# Mutational analysis of a minibinder against a histidine kinase domain

## The starting complex

The starting design was a helical minibinder of 78 residues. Its target was a signal transduction histidine kinase dimerisation/phosphoacceptor domain-containing protein from Anaeromyxobacter, possibly represented here by a single domain.

Target sequence: MIVSDRQQPRGAEGGGAGASPGEKSADRGSFLGFVAHEMRNPLSTALWSAELLARLAPEDRAGPRGEKLSNMCLRALQRLRLLVEDHFLAERLGVDGIPFRSDAVPVREMLEQVAGKLGVEAKLAVDETLAVRADRGLLERVLDALLAVASHGKSPVHIDAQRSGETVTLTLRGAPPAPGALEMPHKGTPSDPTGRALALHMAVQVAQALGGTLTAPAEAYLLTLPLAPAPGGP

Starting binder sequence: MSAEEKRARRQRKMEELFDIYSDGDEEVEEMFSRAVSELDYLDDPELNDFSEEEREEKKERILEEVEEFLEEYERRNR

Predicted structure:
């Protein structure tokens, strides 16, 4: 048997160091393949539910079955819209790397606002005077993604914030990060019904654009951002 | 049976199961959503490298998984 030296089929391995333009283009193609796959689920669902709805008799269309199909279609379209928005933001920030605004954002207030919007119970160990330098809207999107993922299967989410020199690190503890949760998605990335792989990728890009980092050690998400004076300070 | 006839049979089966079992439960609706999406993916040879025989086998397996899911779902919720 065995001849093989075939033993060494080659060809199967990823990138080289110092990616060239052709290699970056292949990585982008793999990422876009993932995005296309994630968009296919809600698109197929919306079409399927709309086709069934169109075939219903009028009395069924006005009744509970019509309501179920309409809601399924609406949820699918809303998910598709979110995927498009997250993809577009991640792409723009990956190219630009520069935030639009730079405000002093009180951390505790922002966390309370986002947790309230999501209906997430959050236990905050965060000094009220602590602030970060960030675009308020972009920071809100990052925290939205992190709280949504961290609250999955666990409540409450425990959040502390600590100053270290000129930075602030927010630690979010709840549902533990999946292995590779913050890696750039690619064609082999498992489908996620909640669409959070793309949202987390967007969050990594936003954190970098804001001058910080987002990492996911074994039990927590760590978001590090530049320190800012509290509003009202010098 | 032709590929088109097999596709139509599977579509009708999915619609029949949805009519019987869908009741607004998110778990059931998510299962149907994933199954519909996977069948759609397998129907497009531009999106995968499977042979035609592999595609048909995978599509039949998807329907089997839907039926298995629904049997287990009913058992849990009696």
């Amino acid at each position: 048997m065995i001849v093989s030296d075939r033993q060494q089929p080659r060809g199967a391995e990823g990138g080289g160091a110092g990616a060239s333009p052709g290699e970056k283009s292949a990585d982008r193609g793999s990422f876009l393949g993932f995005v296309a796959h994630e968009m296919r689920n809600p698109l197929s669902t919306a079409l399927w539910s709309a086709e069934l709805l169109a075939r219903l008799a009028p009395e069924d269309r006005a009744g509970p079955r019509g309501e179920k199909l309409s809601n399924m279609c609406l949820r699918a379209l809303q998910r598709l819209r979110l995927l498009v928005e997250d993809h577009f933001l991640a792409e723009r920030l990956g190219v630009d790397g520069i935030p639009f605004r730079s405000d002093a954002v009180p951390v505790r207030e922002m966390l309370e606002q986002v947790a309230g919007k999501l209906g997430v119970e959050a236990k905050l160990a965060v000094d009220e005077t602590l602030a970060v330098r960030a675009d308020r809207g972009l920071l809100e999107r990052v925290l939205d993604a992190l709280l949504a993922v961290a609250s999955h299967g666990k409540s409450p989410v425990h959040i502390d914030a600590q100053r270290s020199g000129e930075t602030v690190t927010l630690t979010l503890r709840g549902a533990p990060p999946a292995p590779g949760a913050l890696e750039m998605p690619h064609k082999g990335t498992p489908s996620d019904p909640t669409g959070r792989a793309l949202a987390l990728h967007m969050a990594v890009q936003v954190a970098q654009a804001l001058g910080g980092t987002l990492t996911a050690p074994a039990e927590a998400y760590l978001l590090t951002l530049p320190l800012a004076p509290a509003p009202g300070g010098p | 049976m032709s590929a088109e006839e097999k596709r139509a049979r599977r579509q009708r089966k999915m619609e029949e199961l949805f009519d019987i079992y869908s009741d607004g439960d998110e778990e059931v609706e998510e299962m149907f959503s994933r199954a519909v999406s996977e069948l759609d993916y397998l129907d497009d040879p531009e999106l995968n490298d499977f042979s035609e025989e592999e595609r048909e086998e995978k599509k039949e397996r998807i329907l089997e998984e839907v039926e298995e899911f629904l049997e287990e779902y009913e058992r849990r919720n009696r």

All structures and binding outcomes below came from computational prediction, and none was measured experimentally.

The binder lay against the target through its first two helices. On helix 1, Phe18 rested against the target's Trp48, Leu69 and Met72, while helix 2 ran along the target's Arg40, Asn41, Ser44, Thr45 and Trp48. Acidic residues on both helices paired with target arginines. Each trial mutated the reference, meaning the best design up to that point.

## The charged rim and the Trp48 surface

Trial 1 changed glutamate 15 to lysine, aspartate 19 to serine and glutamate 29 to valine. These binder residues had formed salt bridges with the target's Arg55, Arg65 and Arg75, respectively, and Glu15 had also touched Leu52. The prediction placed the variant below the reference. No reliable binding arrangement emerged, plausibly because three acids facing arginines had been removed together.

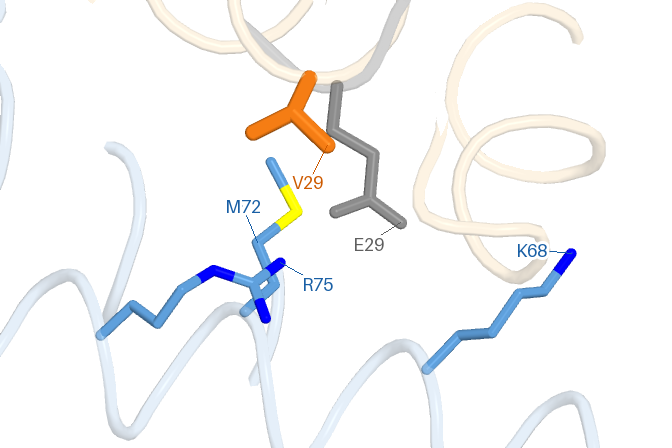
Glutamate 29 to valine near target Lys68, Met72 and Arg75, with the variant overlaid on the earlier pose (old side chain gray, new orange, target residues blue). These views use one predicted model apiece and draw its polar contacts as dashes; only those that persist from model to model count as bonds in the text.

Trial 2 combined glutamate 29 to arginine, valine 36 to methionine and tyrosine 41 to alanine. The original residues had contacted the target's Arg75, Ser44 and Trp48, and Arg40, in that order. Interaction with the target was predicted to be disfavored, and the binder could not be placed with confidence. Repulsion from Arg75 or disturbed packing could have been responsible, but the mutations were not separated.

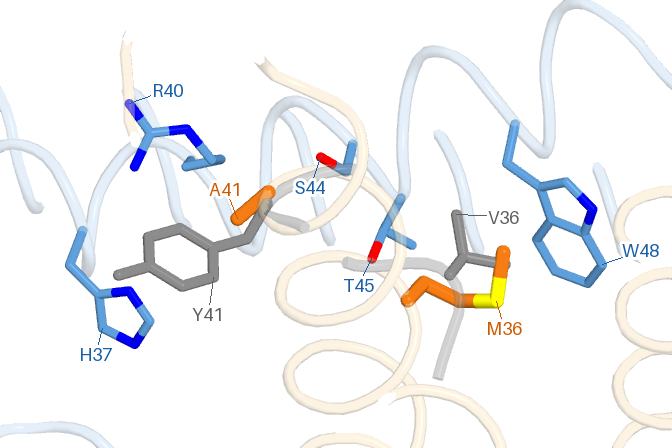
Valine 36 to methionine and tyrosine 41 to alanine, with target His37, Arg40, Ser44, Thr45 and Trp48.

Trial 3 changed only valine 36 to serine, where the valine had rested against the target's Ser44 and Trp48. The modelled effect was unfavorable, and the position of the binder became uncertain. Serine was probably too small to cover the tryptophan ring.

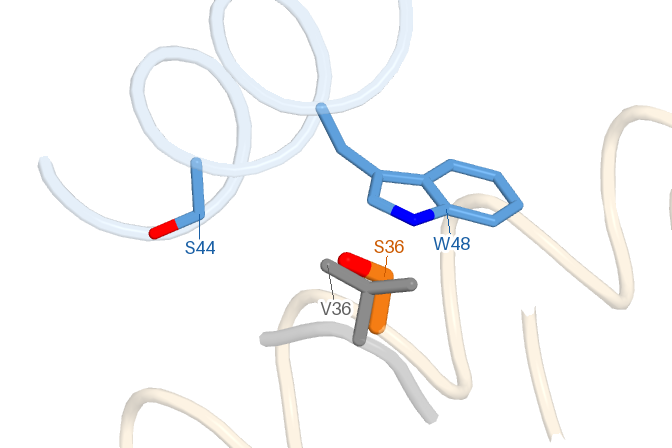
Valine 36 to serine beside target Ser44 and Trp48.

Trial 4 tested glutamate 15 to lysine alone, replacing the partner of the target's Leu52 and Arg55. This made for a worse predicted binder, again without a dependable pose. A positive charge near Arg55 and Arg65 was the likely problem, and it could have sufficed to explain trial 1.

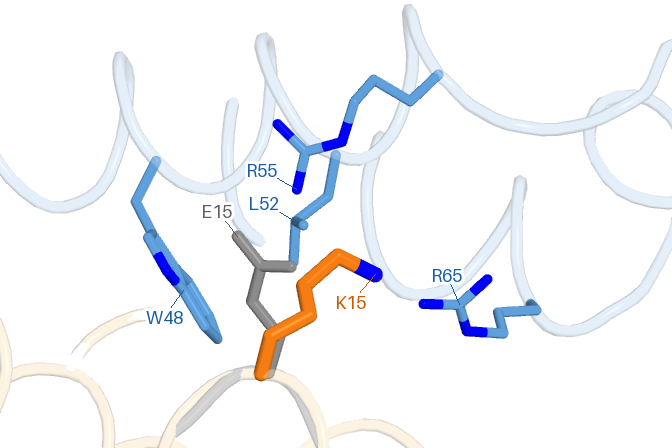
Glutamate 15 to lysine near target Trp48, Leu52, Arg55 and Arg65, with the variant overlaid on the earlier pose.

## Helix 2 and its surroundings

Trial 5 changed serine 33 to histidine. The serine had touched and hydrogen-bonded to the target's Thr45. The mutation was expected to tighten binding, and the variant became the reference. Histidine kept both interactions, while the binder's Glu15 and Phe32 gained contact with Trp48 and its Glu30 lost a salt bridge to Arg79. The ring probably filled more space beside Thr45 without sacrificing the hydrogen bond.

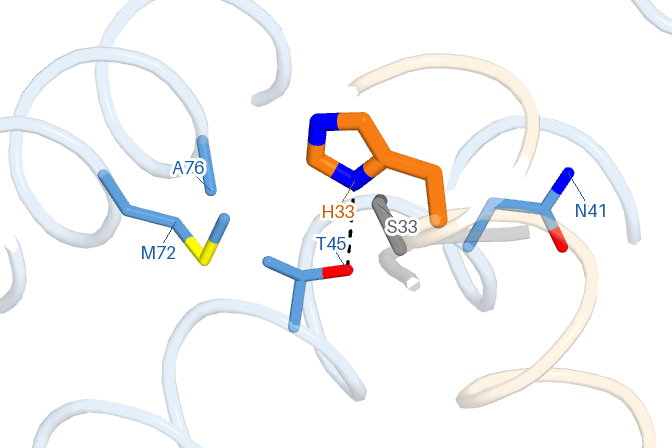
Serine 33 to histidine among target Asn41, Thr45, Met72 and Ala76.

Trial 6 introduced glutamine 11 to asparagine, serine 22 to glycine and serine 37 to glycine. In the reference, Gln11 had hydrogen-bonded to the target's Trp48, Ser22 had grazed Lys68, and Ser37 had hydrogen-bonded to Asn41. Predicted engagement strengthened, and all three mutations were carried forward. The new residues themselves made little or no contact, but the binder moved. Its Glu26 and Glu30 formed salt bridges with Arg196 and Arg79, while Asp19 lost its bridge to Arg65. Smaller side chains may have allowed this reseating, although no single mutation could be credited.

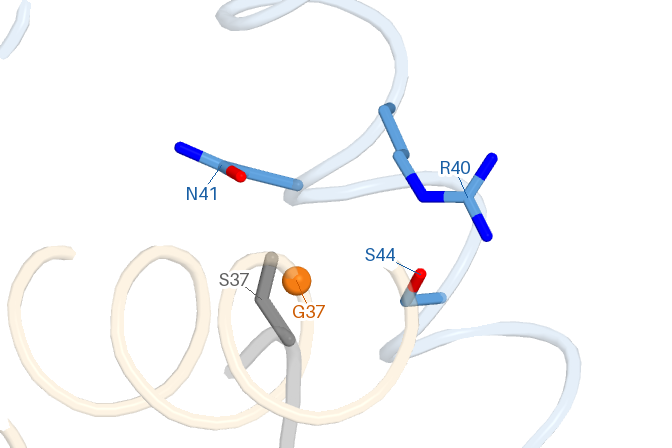
Serine 37 to glycine near target Arg40, Asn41 and Ser44.

Trial 7 paired aspartate 19 to glutamate with aspartate 40 to glutamine. Asp19 had made a backbone hydrogen bond with the target's Lys68, and Asp40 had hydrogen-bonded to Ser44. The modelled variant fell far below the reference. Both bonds survived and Glu19 reached Arg65, but the binder shifted, breaking the backbone hydrogen bonds of its Phe18 and Tyr21 with Lys68. The longer side chains or the lost charge may have contributed, though the local contacts did not explain so large a drop.

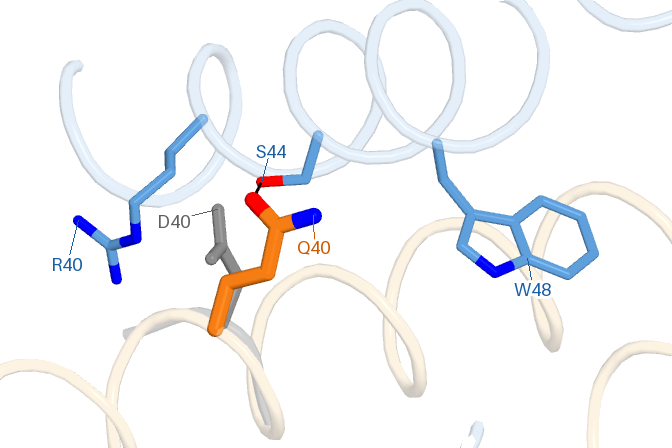
Aspartate 40 to glutamine beside target Arg40, Ser44 and Trp48.

Trial 8 changed histidine 33 to glutamate, aspartate 40 to asparagine and leucine 47 to glycine. His33 by then touched the target's Asn41, Pro42, Thr45 and Ala76, Asp40 bonded to Ser44, and Leu47 brushed Arg40. Interaction was strongly disfavored in the prediction. Glu33 gained a salt bridge to Arg79 but kept only Thr45 among the histidine's partners. Asn40 retained its bond, Gly47 made no lasting contact, and the binder again shifted. Loss of the ring's packing was a plausible cause, as was neutralizing position 40.

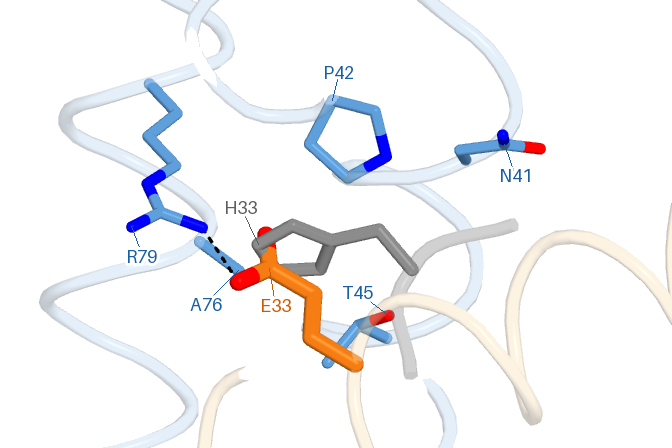
Histidine 33 to glutamate with target Asn41, Pro42, Thr45, Ala76 and Arg79.

## Loop positions and the edges of the site

Trial 9 changed leucine 47 to asparagine, at the loop position that lightly touched the target's Arg40. The mutation had essentially no predicted effect, and the reference was retained. Asn47 made no persistent contact, and a shift of the binder exchanged some interactions for others. The leucine had apparently contributed little.

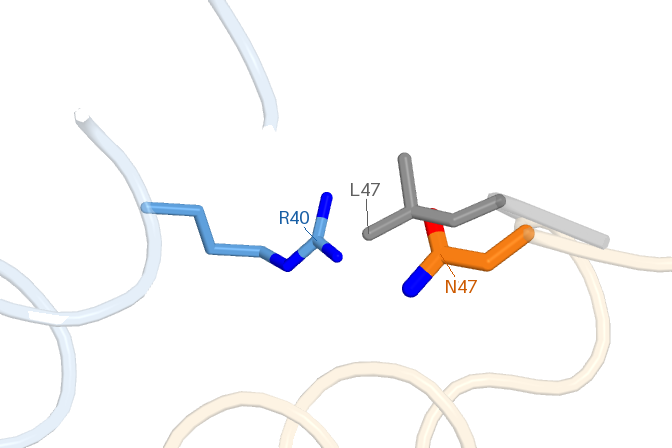
Leucine 47 to asparagine near target Arg40.

Trial 10 combined leucine 47 to asparagine with glutamate 30 to arginine. Glu30 had paired with the target's Arg79 and touched Gly195. The combination made for a worse predicted binder. Arg30 lay along the target loop from Pro193 to Gly195 and hydrogen-bonded to the backbone of Asp192 and Pro193, but the salt bridge was gone. Because the loop mutation had been neutral alone, the charge reversal near Arg79 was the probable cause.

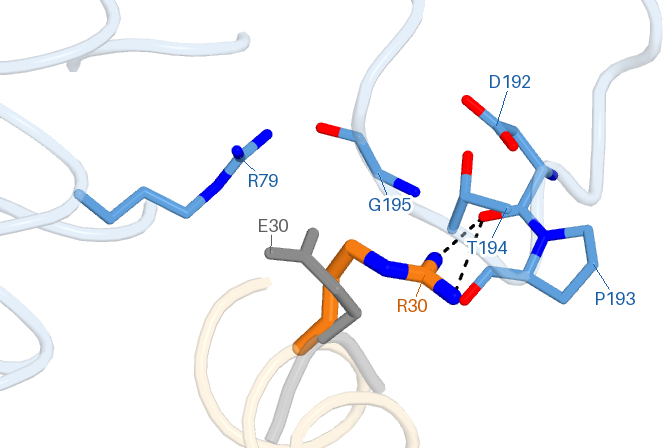
Glutamate 30 to arginine with target Arg79, Asp192, Pro193, Thr194 and Gly195.

Trial 11 changed glycine 22 to glutamate and aspartate 44 to glutamine, two binder loop residues without stable target contacts. Binding was expected to be about the same, and neither mutation was kept. The replacements also stayed clear of the target, which probably explained the tolerance.

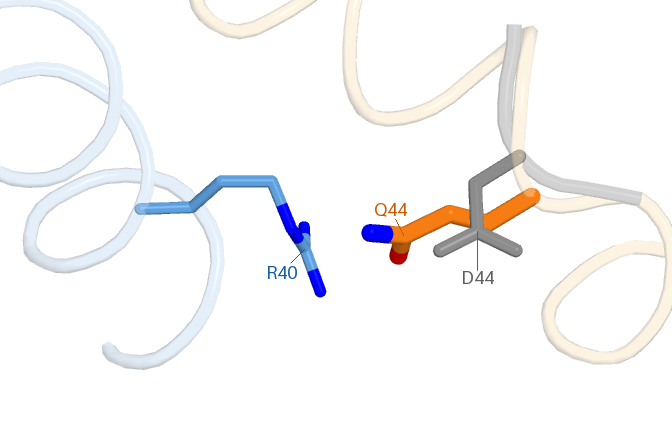
Aspartate 44 to glutamine, shown with target Arg40.

## Helix 1

Trial 12 introduced phenylalanine 18 to tyrosine and tyrosine 21 to methionine. Phe18 had nestled among the target's Trp48, Lys68, Leu69 and Met72, Tyr21 had touched Met72, and both had made backbone hydrogen bonds with Lys68. Modelled engagement fell sharply. Tyr18 lost Trp48 and Leu69, Met21 only skimmed Arg75, and both hydrogen bonds disappeared. The added hydroxyl may have fitted poorly in this largely nonpolar site, although losing the ring at position 21 could also have mattered.

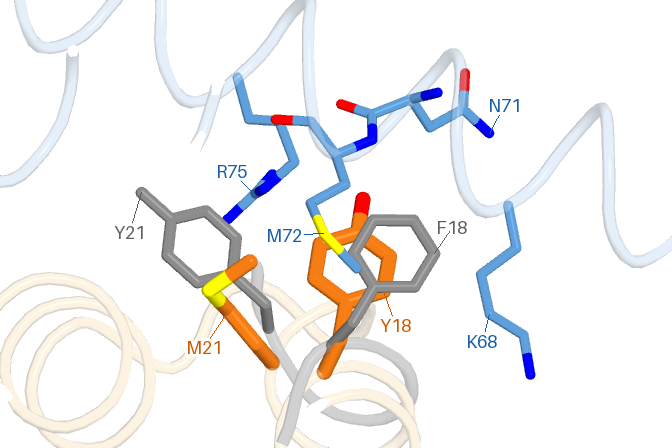
Phenylalanine 18 to tyrosine and tyrosine 21 to methionine near target Lys68, Asn71, Met72 and Arg75, with the old binder overlaid on the new pose.

## The target's amino terminus

Trial 13 changed aspartate 49 to arginine, at a binder loop position that had touched the target's Met1. The prediction placed the variant roughly level with the reference, which was retained. That contact vanished and the binder shifted, suggesting that the terminal methionine offered little anchorage.

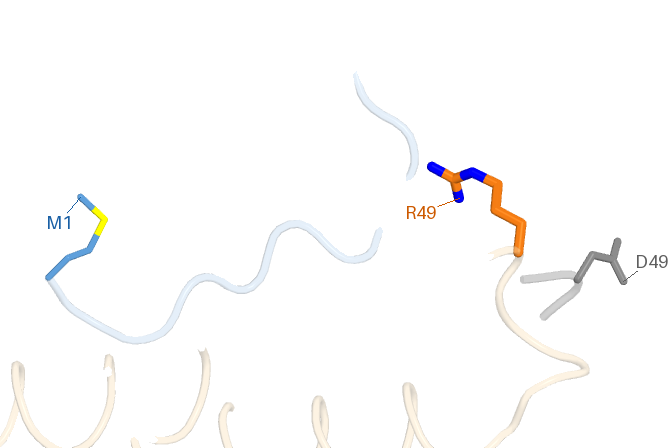
Aspartate 49 to arginine, shown with target Met1.

## The amino-terminal half of helix 2

Trial 14 changed glutamate 29 to aspartate, shortening the partner of the target's Arg75. Interaction was predicted to be favored, and the variant became the reference. Asp29 kept the salt bridge and also touched Met72, a contact the binder's Tyr21 gave up. The binder's Asp19 and Asp23 gained bridges to Arg65 and Lys68. The shorter acid probably allowed a closer fit while preserving the charge pair.

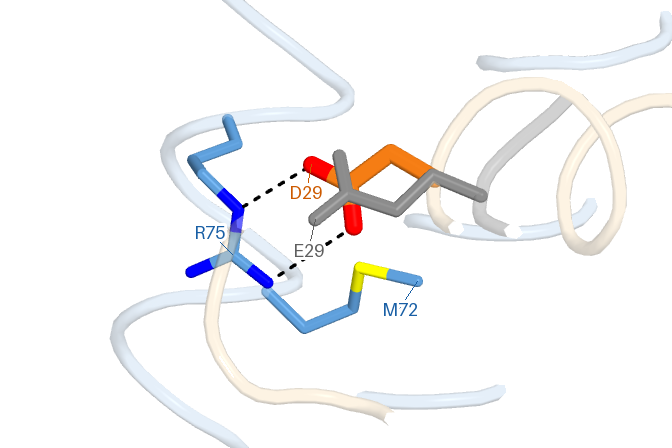
Glutamate 29 to aspartate beside target Met72 and Arg75.

Trial 15 paired glutamate 27 to tyrosine with histidine 33 to glutamine. Glu27 had touched the target's His152, and His33 had occupied its site around Thr45. The computed effect was strongly unfavorable. Tyr27 made new hydrogen bonds with Ser151 and His152, but Gln33 lost Asn41, Pro42 and the hydrogen bond to Thr45. As in trial 8, this pointed toward the histidine, without isolating it.

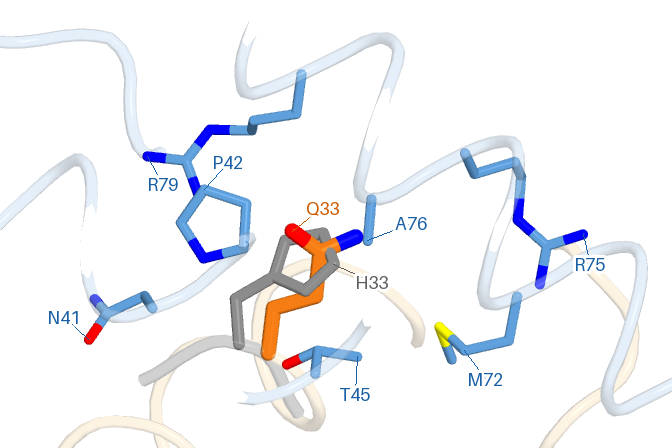
Histidine 33 to glutamine among target Asn41, Pro42, Thr45, Met72, Arg75, Ala76 and Arg79.

Trial 16 introduced glutamate 26 to tryptophan and valine 36 to histidine. Glu26 had paired with the target's Arg196, and Val36 had touched Ser44 and Trp48. The pair made for a better predicted binder and was retained. Trp26 lay against Ala148, Thr194 and Arg196, while the binder's Glu30 took over the salt bridge to Arg196. His36 kept the valine's contacts and added Thr45. Both rings plausibly buried more surface, but their contributions were not separated.

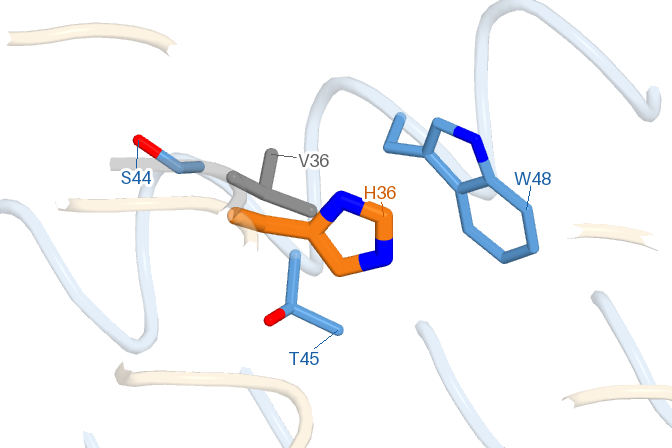
Valine 36 to histidine against target Ser44, Thr45 and Trp48.

## The final interface

The design from trial 16 was the best overall, with a confidently modelled interface and far better predicted binding than the start. It carried Asn11, Gly22, Trp26, Asp29, His33, His36 and Gly37.

Final binder sequence: MSAEEKRARRNRKMEELFDIYGDGDWEVDEMFHRAHGELDYLDDPELNDFSEEEREEKKERILEEVEEFLEEYERRNR

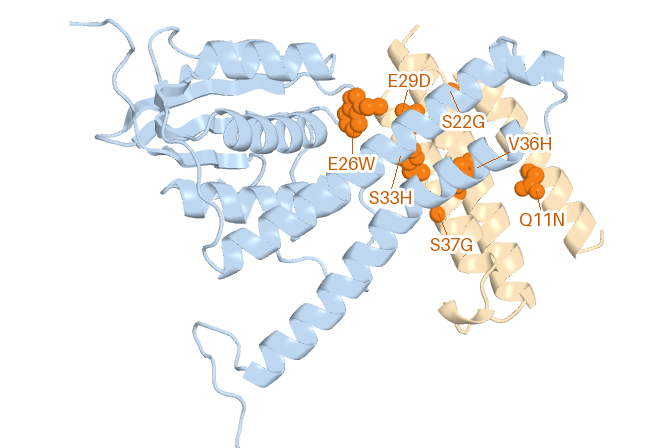
The final complex, with the target in pale blue, the binder in pale orange and side chains that differ from the start as orange spheres.

The predictions favored a core of rings on the binder: phenylalanine at 18 against the target's Trp48, Leu69 and Met72, histidine at 33 over Thr45, and a side chain larger than serine at 36 against Trp48. Histidine at 36 and tryptophan at 26, the latter beside the target's Arg196, were favored as a pair.

Around this core, the predictions favored acids facing the target's arginines: Glu15 near Arg55 and Arg65, a short Asp29 at Arg75, and Glu30 between Arg79 and Arg196. Binder loop positions 22, 44, 47 and 49 appeared tolerant. The changes to avoid were positive charge at 15 or 30 and serine at 36 and, on evidence from combined mutations only, positive charge at 29 or replacement of Phe18, Tyr21, His33 or Asp40.